Interviewer: What is the target?

Designer: A thioesterase domain-containing protein from the fungal family Trichosporonaceae; the sequence may cover just one domain. The binder is a nanobody of 116 residues.

Interviewer: These are the sequences, each numbered sequentially along its chain rather than by an antibody scheme.

Target: MATETEQRQQQDTATDSRTRTMVPAVEEDTVLLARWLRRMPFAGDTFASSCRAIEAEPLPPINAKGGRDAEGWTAVYEVTVKPEWVNGMGGLHGAAAAWIVDMFTNTSINRLATDTWNPWGPSINIEMNYYAPAMIGTRLRVETVIERMGASISTCRCLISDATTGRRVAGGMHTTMRPAGRKHNPNILLLPERKKPFAKL

Starting nanobody: EVQLVESGGGLVQAGGSLRLSCAASGSISSNDDMGWYRQAPGKQRVVVASILGGKFILYSNSVKGRFTISRDNAKNTVYLQMNSLKPEDTAVYYCWLDTLNWQEYWGQGTQVTVSS

Modelled complex:
């Protein structure tokens, strides 16, 4: 018990004390994010209209199995609360927060995919915690961290906070499972080093 | 198959204006995404402006307030009105289209040169 708690705290401390080399997003990353989100038939347009890519760690290298050792990989996005996302009290609706967790963790999973490996699939679990309201116009910092990304199961953590104050708004854990027999989906969100065409000079 | 043809580039003095046009032909939907990228000598191609699904507009910070993207869905043509041009805007400007099925198309590019 104490040893497990101490190891968990050391892992958390190592993650917190880790000097992440976070790569700031370029403006094309926001275009790619918006293209991805607007293709979601459920609410994609409204969230795409408000999104920005902020930063992410460099992609882990492709491993010998054709995937990536992605545990701990962190990406940060931003959305600003729109009127159509609020509940009857004028704060961010719990379902909208769940949508953010669902889609932005899926975004991070798909950014890590390779030509032969993408464990993305239907959600089998979304767990949400709600900490504070976020009113219309609040800039939300959306931080995703890959907890596990195996052959067909992915678990990704997401924290939503006020980008100005740092106050926690909501958080969640999203688990997906690629169905047996389904081919890996192609990587739809290409990072600059993989998809962006280089103009020949 | 889609083809994109840019026009409207040229030489202009700083402070001047240009209007770029890009006509798209082929199997095109008004819900496809269109936009403009530019590539300065020795640099990567970067986004300038995009109009996603004909209604959601994004601008790079370097051009906000100076450039305006618009789209004529009847003609499948996207425009870039470039005002208050600066020497830093000198680049080859590329029209870009992305279908909802993730197929990308690029134009041949049109040179914009802004002299001081």

Where is the site?

Designer: Mostly on target helices, which present acidic Glu27, Glu28 and Asp45, nonpolar Val31, Ala34, Trp36 and Ala48, and basic Arg35, Arg38 and Arg39. Loop residues from Ile188 to Phe198 lie alongside. All structures and binding effects here are computed, not measured.

Interviewer: Each step substitutes binder residues in the parent, the best design so far. We begin with Trp102Glu/Glu104Gln in CDR3. Trp102 rests against target Arg35, Trp36, Arg39 and Ile188, and Glu104 forms a salt bridge with Arg35. What is the impact on binding strength?

Designer: Predicted strength decreases, and the variant has no reliable placement. Losing the broad indole surface is a plausible cause, but the two substitutions cannot be separated.

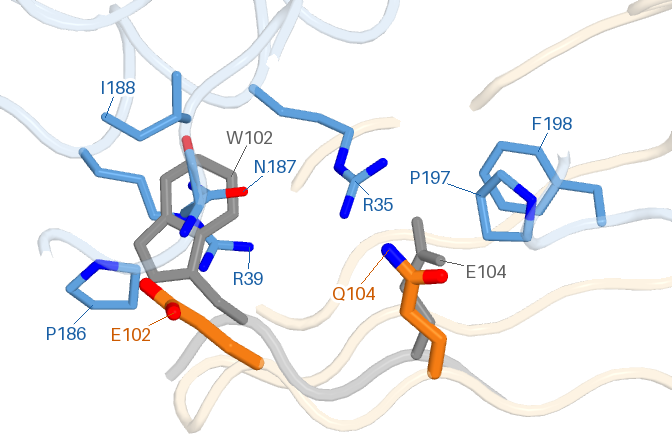
Trp102Glu/Glu104Gln near target Arg35, Arg39 and Ile188, with old side chains gray, new ones orange and target residues blue. The close-ups each come from a single predicted structure, whose polar contacts are dashed; the text follows the consensus of the predictions, so the two can differ.

Interviewer: Trp96, also in CDR3, lies against target Arg35. How does Trp96Tyr look for binding?

Designer: Unremarkable, with predicted binding about unchanged, so the parent stays. Tyrosine might offer the arginine a similar aromatic face, though the pose is too uncertain to tell.

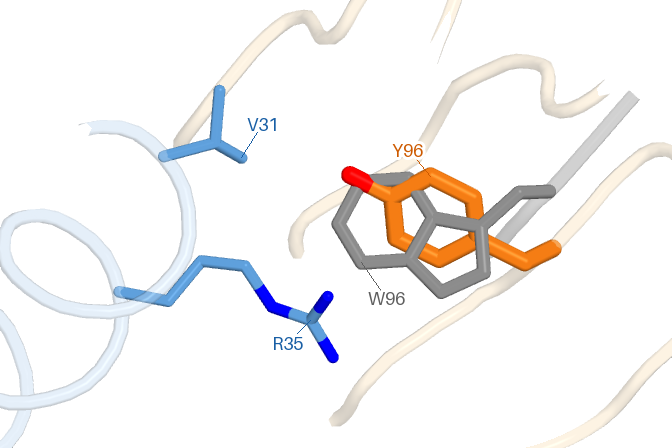
Trp96Tyr beside target Val31 and Arg35.

Interviewer: In CDR2, Gly53 grazes target Arg38 and Lys55 pairs with target Asp45. True or false: Gly53Pro/Lys55Asn binds less well than the parent.

Designer: True, as modelled, and its position is unresolved. Asparagine cannot keep the salt bridge, and proline restricts the backbone; either could hurt.

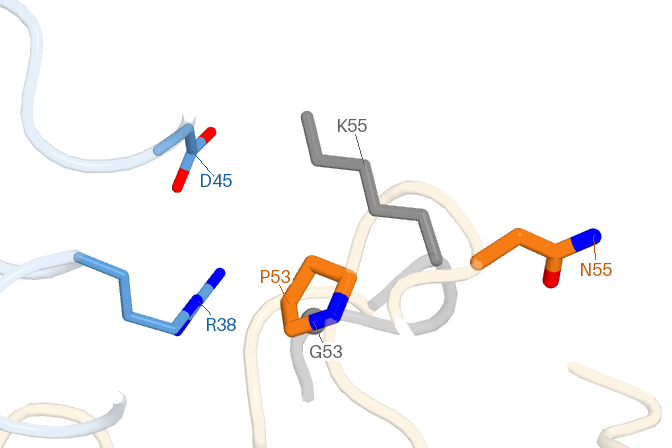
Gly53Pro/Lys55Asn laid onto the parent's pose, near target Arg38 and Asp45.

Interviewer: Ser50 in CDR2 just reaches target Val31, while Trp96 meets Arg35. Briefly, how does Ser50Gly/Trp96Phe change binding?

Designer: It erodes predicted binding, leaving no trustworthy pose. Both side chains shrink, which may leave gaps against the helix.

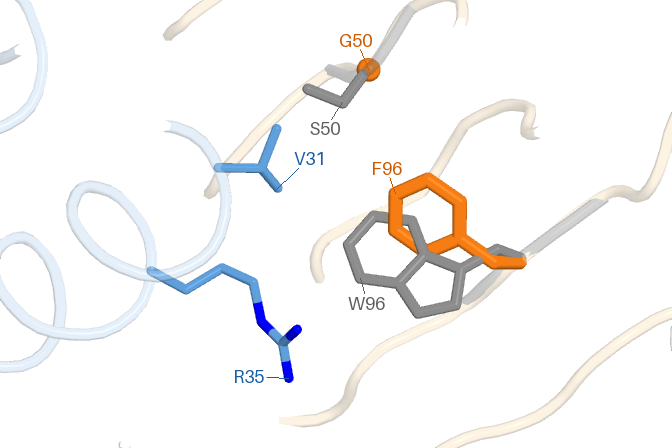
Ser50Gly/Trp96Phe overlaid on the parent's pose, by target Val31 and Arg35.

Interviewer: Phe56 in CDR2 covers target Ala48 and Ser49, and Gly53 is at the edge of Arg38. Is Gly53Trp/Phe56Asn tolerated without loss of affinity?

Designer: No, computed affinity is lost, and the docking is uncertain. Tryptophan may crowd the loop, or polar asparagine may cover the target's alanine poorly.

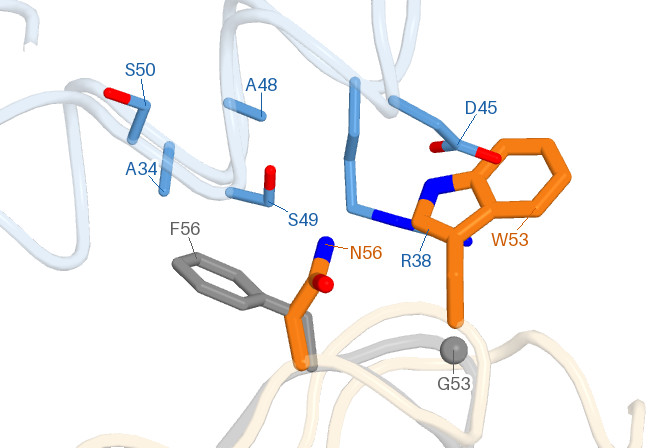
Gly53Trp/Phe56Asn placed on the parent's pose, near target Arg38, Ala48 and Ser49.

Interviewer: Leu100 in CDR3 brushes target Arg38 and Arg39, near Trp102 and its broad contact. Is Leu100Tyr/Trp102His a gain or a loss?

Designer: Seemingly a loss in the prediction, with no dependable binding geometry. Histidine has less surface than tryptophan, although the bulkier tyrosine could also be responsible.

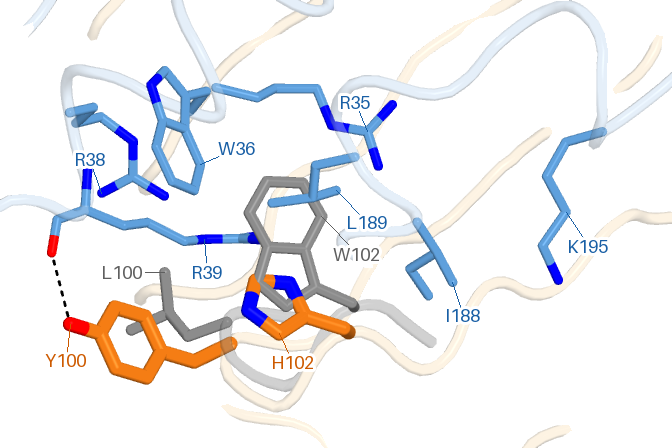
Leu100Tyr/Trp102His near target Arg35, Trp36, Arg38, Arg39 and Ile188.

Interviewer: In CDR2, Leu58 sits on target Val31, and Phe56 on Ala48 and Ser49. What impact does Phe56Tyr/Leu58Arg have?

Designer: Modelled binding strength decreases, and the new contacts cannot be read reliably. Arginine is a poor chemical match for valine, but tyrosine's added hydroxyl may contribute too.

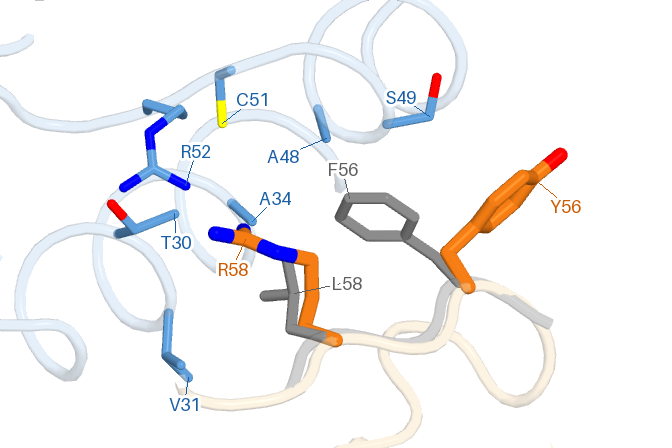
Phe56Tyr/Leu58Arg superimposed on the parent's pose, by target Val31, Ala48 and Ser49.

Interviewer: Asp33 in CDR1 forms salt bridges with target Arg38 and Arg39, and Asp98 in CDR3 with Arg35 and Arg39. How does Asp33Lys/Asp98Glu look?

Designer: Poor; predicted binding deteriorates and no clear pose emerges. Lysine brings positive charge toward the arginines, so repulsion seems likely, though glutamate's extra length is not tested alone. The starting design is still the parent.

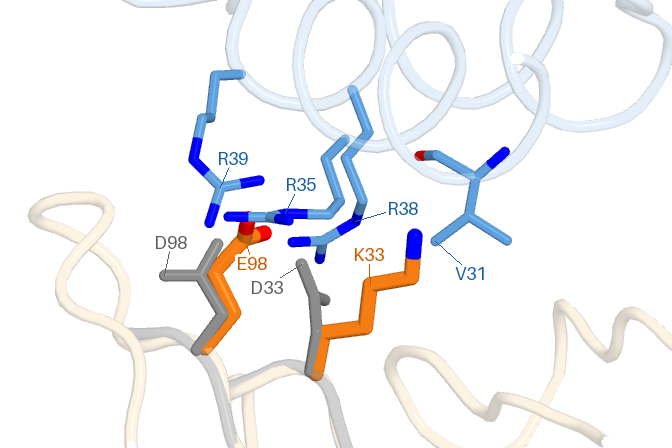
Asp33Lys/Asp98Glu laid onto the parent's pose, facing target Arg35, Arg38 and Arg39.

Interviewer: Now Glu104Gly, at the residue that pairs with target Arg35. True or false: it binds less well than the parent.

Designer: False; it is predicted to bind better and becomes the parent. Gly104 makes no lasting target contact, but framework Trp106 gains one with target Phe198. Removing the side chain may let this end of CDR3 settle against the target's loop, apparently outweighing the salt bridge.

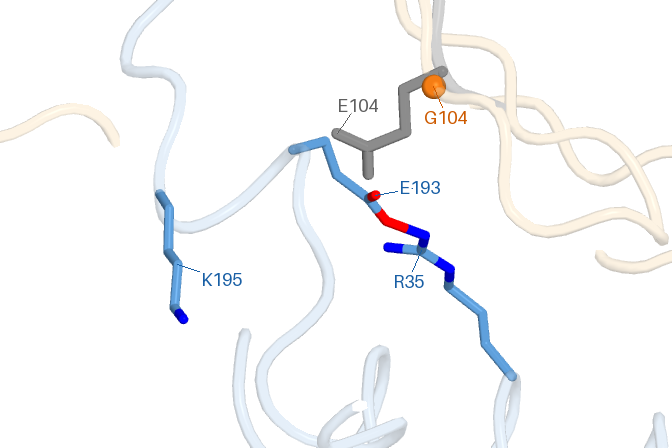
Glu104Gly near target Arg35, Glu193 and Lys195.

Interviewer: Phe56 lies over target Ala48 and Ser49, and Leu100 skims Arg38 and Arg39. How does Phe56Leu/Leu100Gly change binding?

Designer: It boosts predicted binding greatly, and both substitutions carry forward. The pose shifts, with Leu56 covering the same target residues and Gly100 only brushing Arg39. Less bulk may allow better seating, but neither substitution can take the credit alone.

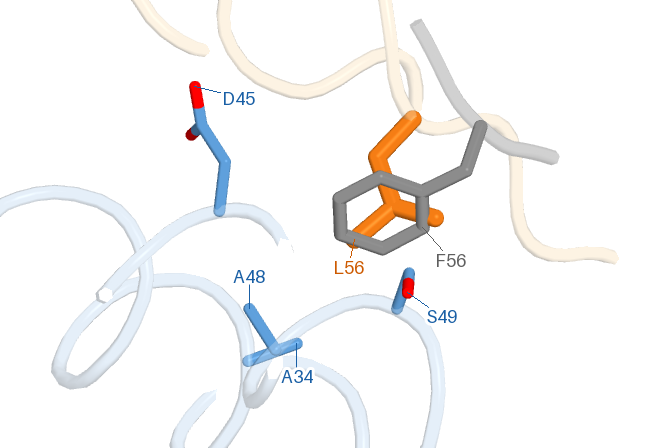
Phe56Leu beside target Ala34, Asp45, Ala48 and Ser49.

Interviewer: In this parent, Trp102 still meets target Arg35, Trp36, Arg39 and Ile188. Is Trp102Gln tolerated?

Designer: No, predicted affinity falls. Gln102 only grazes target Pro186 and Ile188. Target Arg39 also loses its salt bridge with binder Asp98 and its backbone hydrogen bond with Thr99. The indole therefore seems both to cover the target and to brace CDR3, which fits the earlier setbacks with glutamate and histidine here.

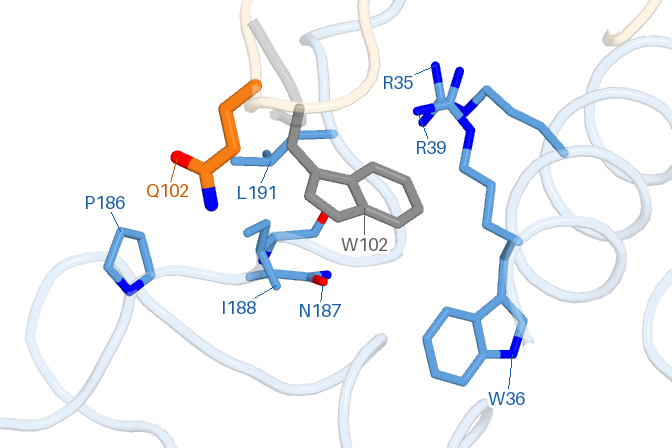
Trp102Gln near target Arg35, Trp36, Arg39, Pro186 and Ile188.

Interviewer: Asp98 leans on target Arg35, pairs with it and Arg39, and has a backbone hydrogen bond with Arg39, which Gly100 lightly touches. Is Asp98Ser/Gly100Ser a gain or a loss?

Designer: Seemingly a wash in the model, so neither is kept. Ser98 stays against Arg35 and hydrogen-bonds to it, while Ser100 makes a backbone hydrogen bond with Arg39. These may compensate for the lost salt bridges.

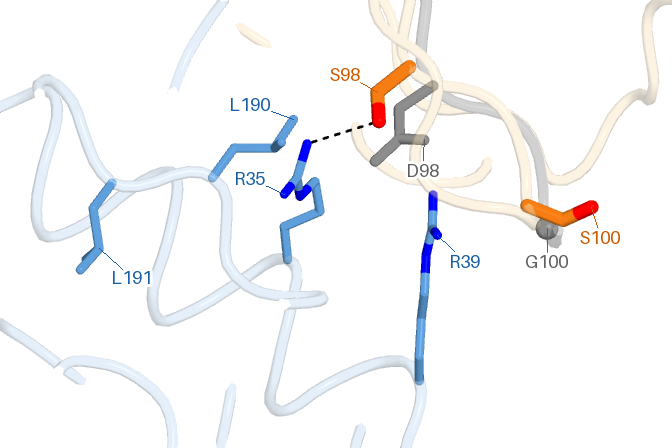
Asp98Ser/Gly100Ser beside target Arg35 and Arg39.

Interviewer: Ser50 has only marginal contact with target Val31. What is the impact of Ser50Arg?

Designer: Predicted binding strength decreases sharply, and the nanobody cannot be placed with confidence. A long, charged side chain probably finds no room against the valine, despite the target glutamates nearby.

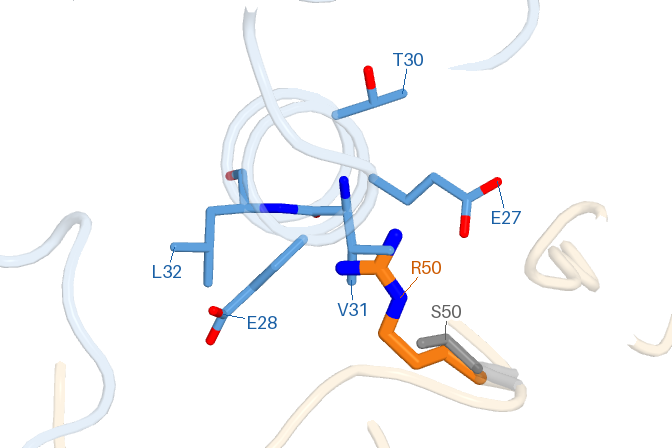
Ser50Arg overlaid on the parent's pose, near target Glu27, Glu28 and Val31.

Interviewer: Take that same Ser50, along with Gln103 in CDR3, which has no persistent target contact. How does Ser50Thr/Gln103Glu look?

Designer: Promising: computed binding improves, and this becomes the parent. Thr50 now nestles against target Val31, and Glu103 just reaches target Lys195. The extra methyl may fill a small gap, and the acid may enjoy the lysine's charge; their shares are unknown.

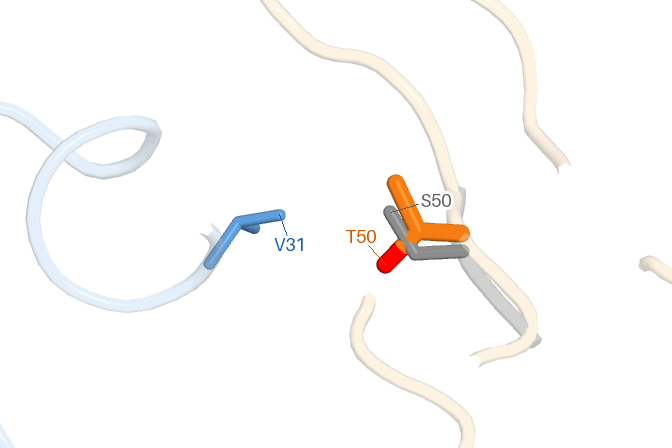
Ser50Thr beside target Val31.

Interviewer: Gly104 now skirts target Pro192 and Lys195. True or false: with Gly104Glu, the binder no longer matches the parent.

Designer: True, it is predicted to bind far less well, with no settled pose. The starting design had this glutamate, but the target loop now seems too close to accommodate it. Repulsion from binder Glu103 or target Glu193 might add to the cost.

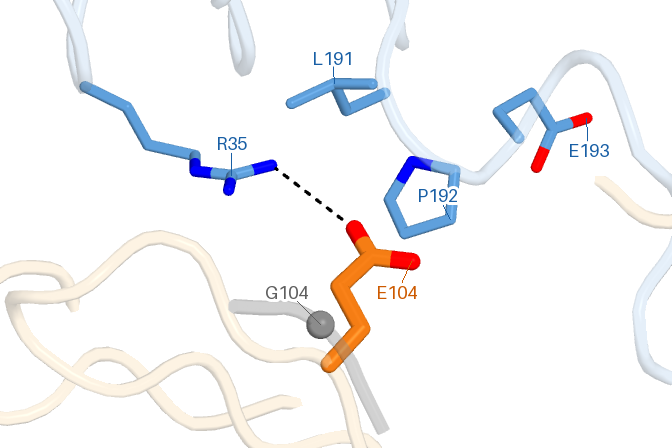
Gly104Glu near target Arg35, Leu191, Pro192 and Glu193.

Interviewer: Gly53 lightly contacts target Arg38, as Gly104 does Pro192 and Lys195. How does Gly53Ala/Gly104Ala change binding?

Designer: It severely erodes modelled binding, and the placement is unreliable. At least one position seems unable to accept even a methyl, whether for lack of space or because its backbone needs glycine.

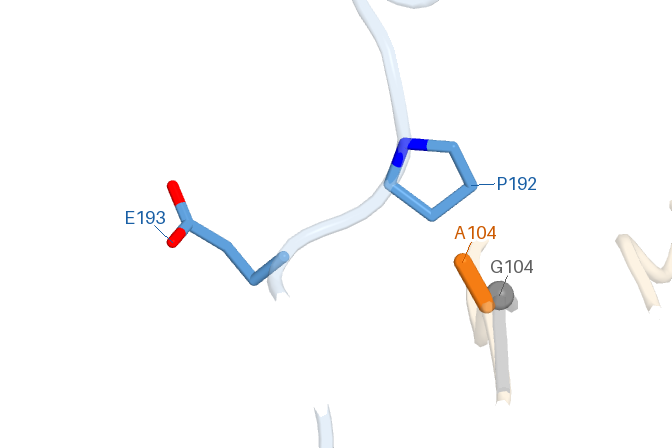
Gly104Ala placed on the parent's pose, by target Pro192 and Glu193.

Interviewer: Leu58 rests on target Val31, and Gly104 borders Pro192 and Lys195. Is Leu58Tyr/Gly104Glu tolerated?

Designer: No, predicted affinity drops steeply, again without a credible pose. Gly104Glu does that by itself, so we learn little about tyrosine except that it offers no rescue.

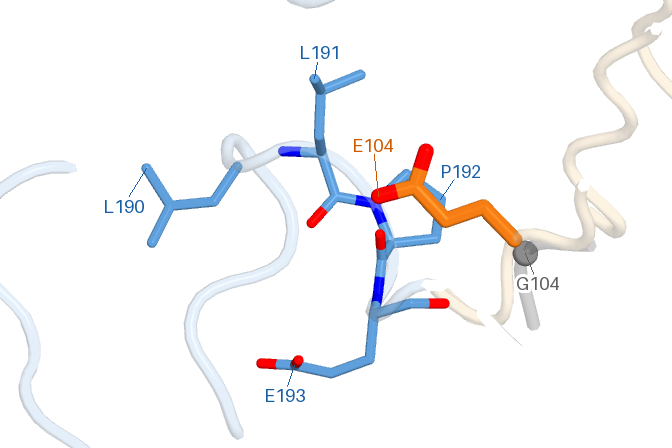
Gly104Glu laid onto the parent's pose, near target Leu191, Pro192 and Glu193.

Interviewer: Which design is best overall?

Designer: The one carrying Ser50Thr/Phe56Leu/Leu100Gly/Gln103Glu/Glu104Gly. It is predicted to bind far better than the start, with a confidently modelled interface.

Final nanobody: EVQLVESGGGLVQAGGSLRLSCAASGSISSNDDMGWYRQAPGKQRVVVATILGGKLILYSNSVKGRFTISRDNAKNTVYLQMNSLKPEDTAVYYCWLDTGNWEGYWGQGTQVTVSS

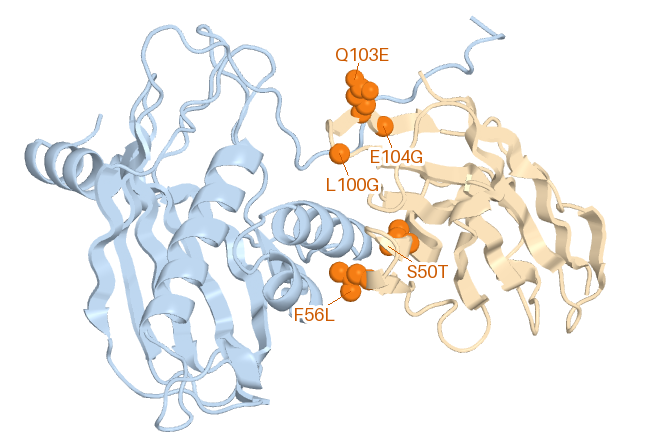
The whole final complex, with the target pale blue, the binder pale orange and side chains that differ from the start as orange spheres.

Interviewer: So what does this target want from a binder?

Designer: The predictions favor complementing its arginines. Binder Trp102 spans target Arg35, Trp36, Arg39 and Ile188, and every variant replacing it fares worse. An aromatic residue at binder position 96 lies against Arg35, while Asp33, Asp98 and Thr99 supply acids and hydrogen bonds, although serines at 98 and 100 together do about as well.

They also favor modest side chains on the helices: binder Thr50 and Leu58 on target Val31, Leu52 on Ala34 and Arg35, and Leu56 on Ala48 and Ser49. The framework contributes too, with Tyr37, Val47, Ser60 and Asn61 around target Glu27 and Glu28, and Trp106 on target Leu191, though none of these is varied.

On the binder, the predictions argue against arginine at 50, glutamate at 104 and, from a paired substitution, positive charge at 33. They favor glycine at 104 and, less certainly, at 53 and 100. Here, leaving room for a close fit can apparently be worth more than a salt bridge.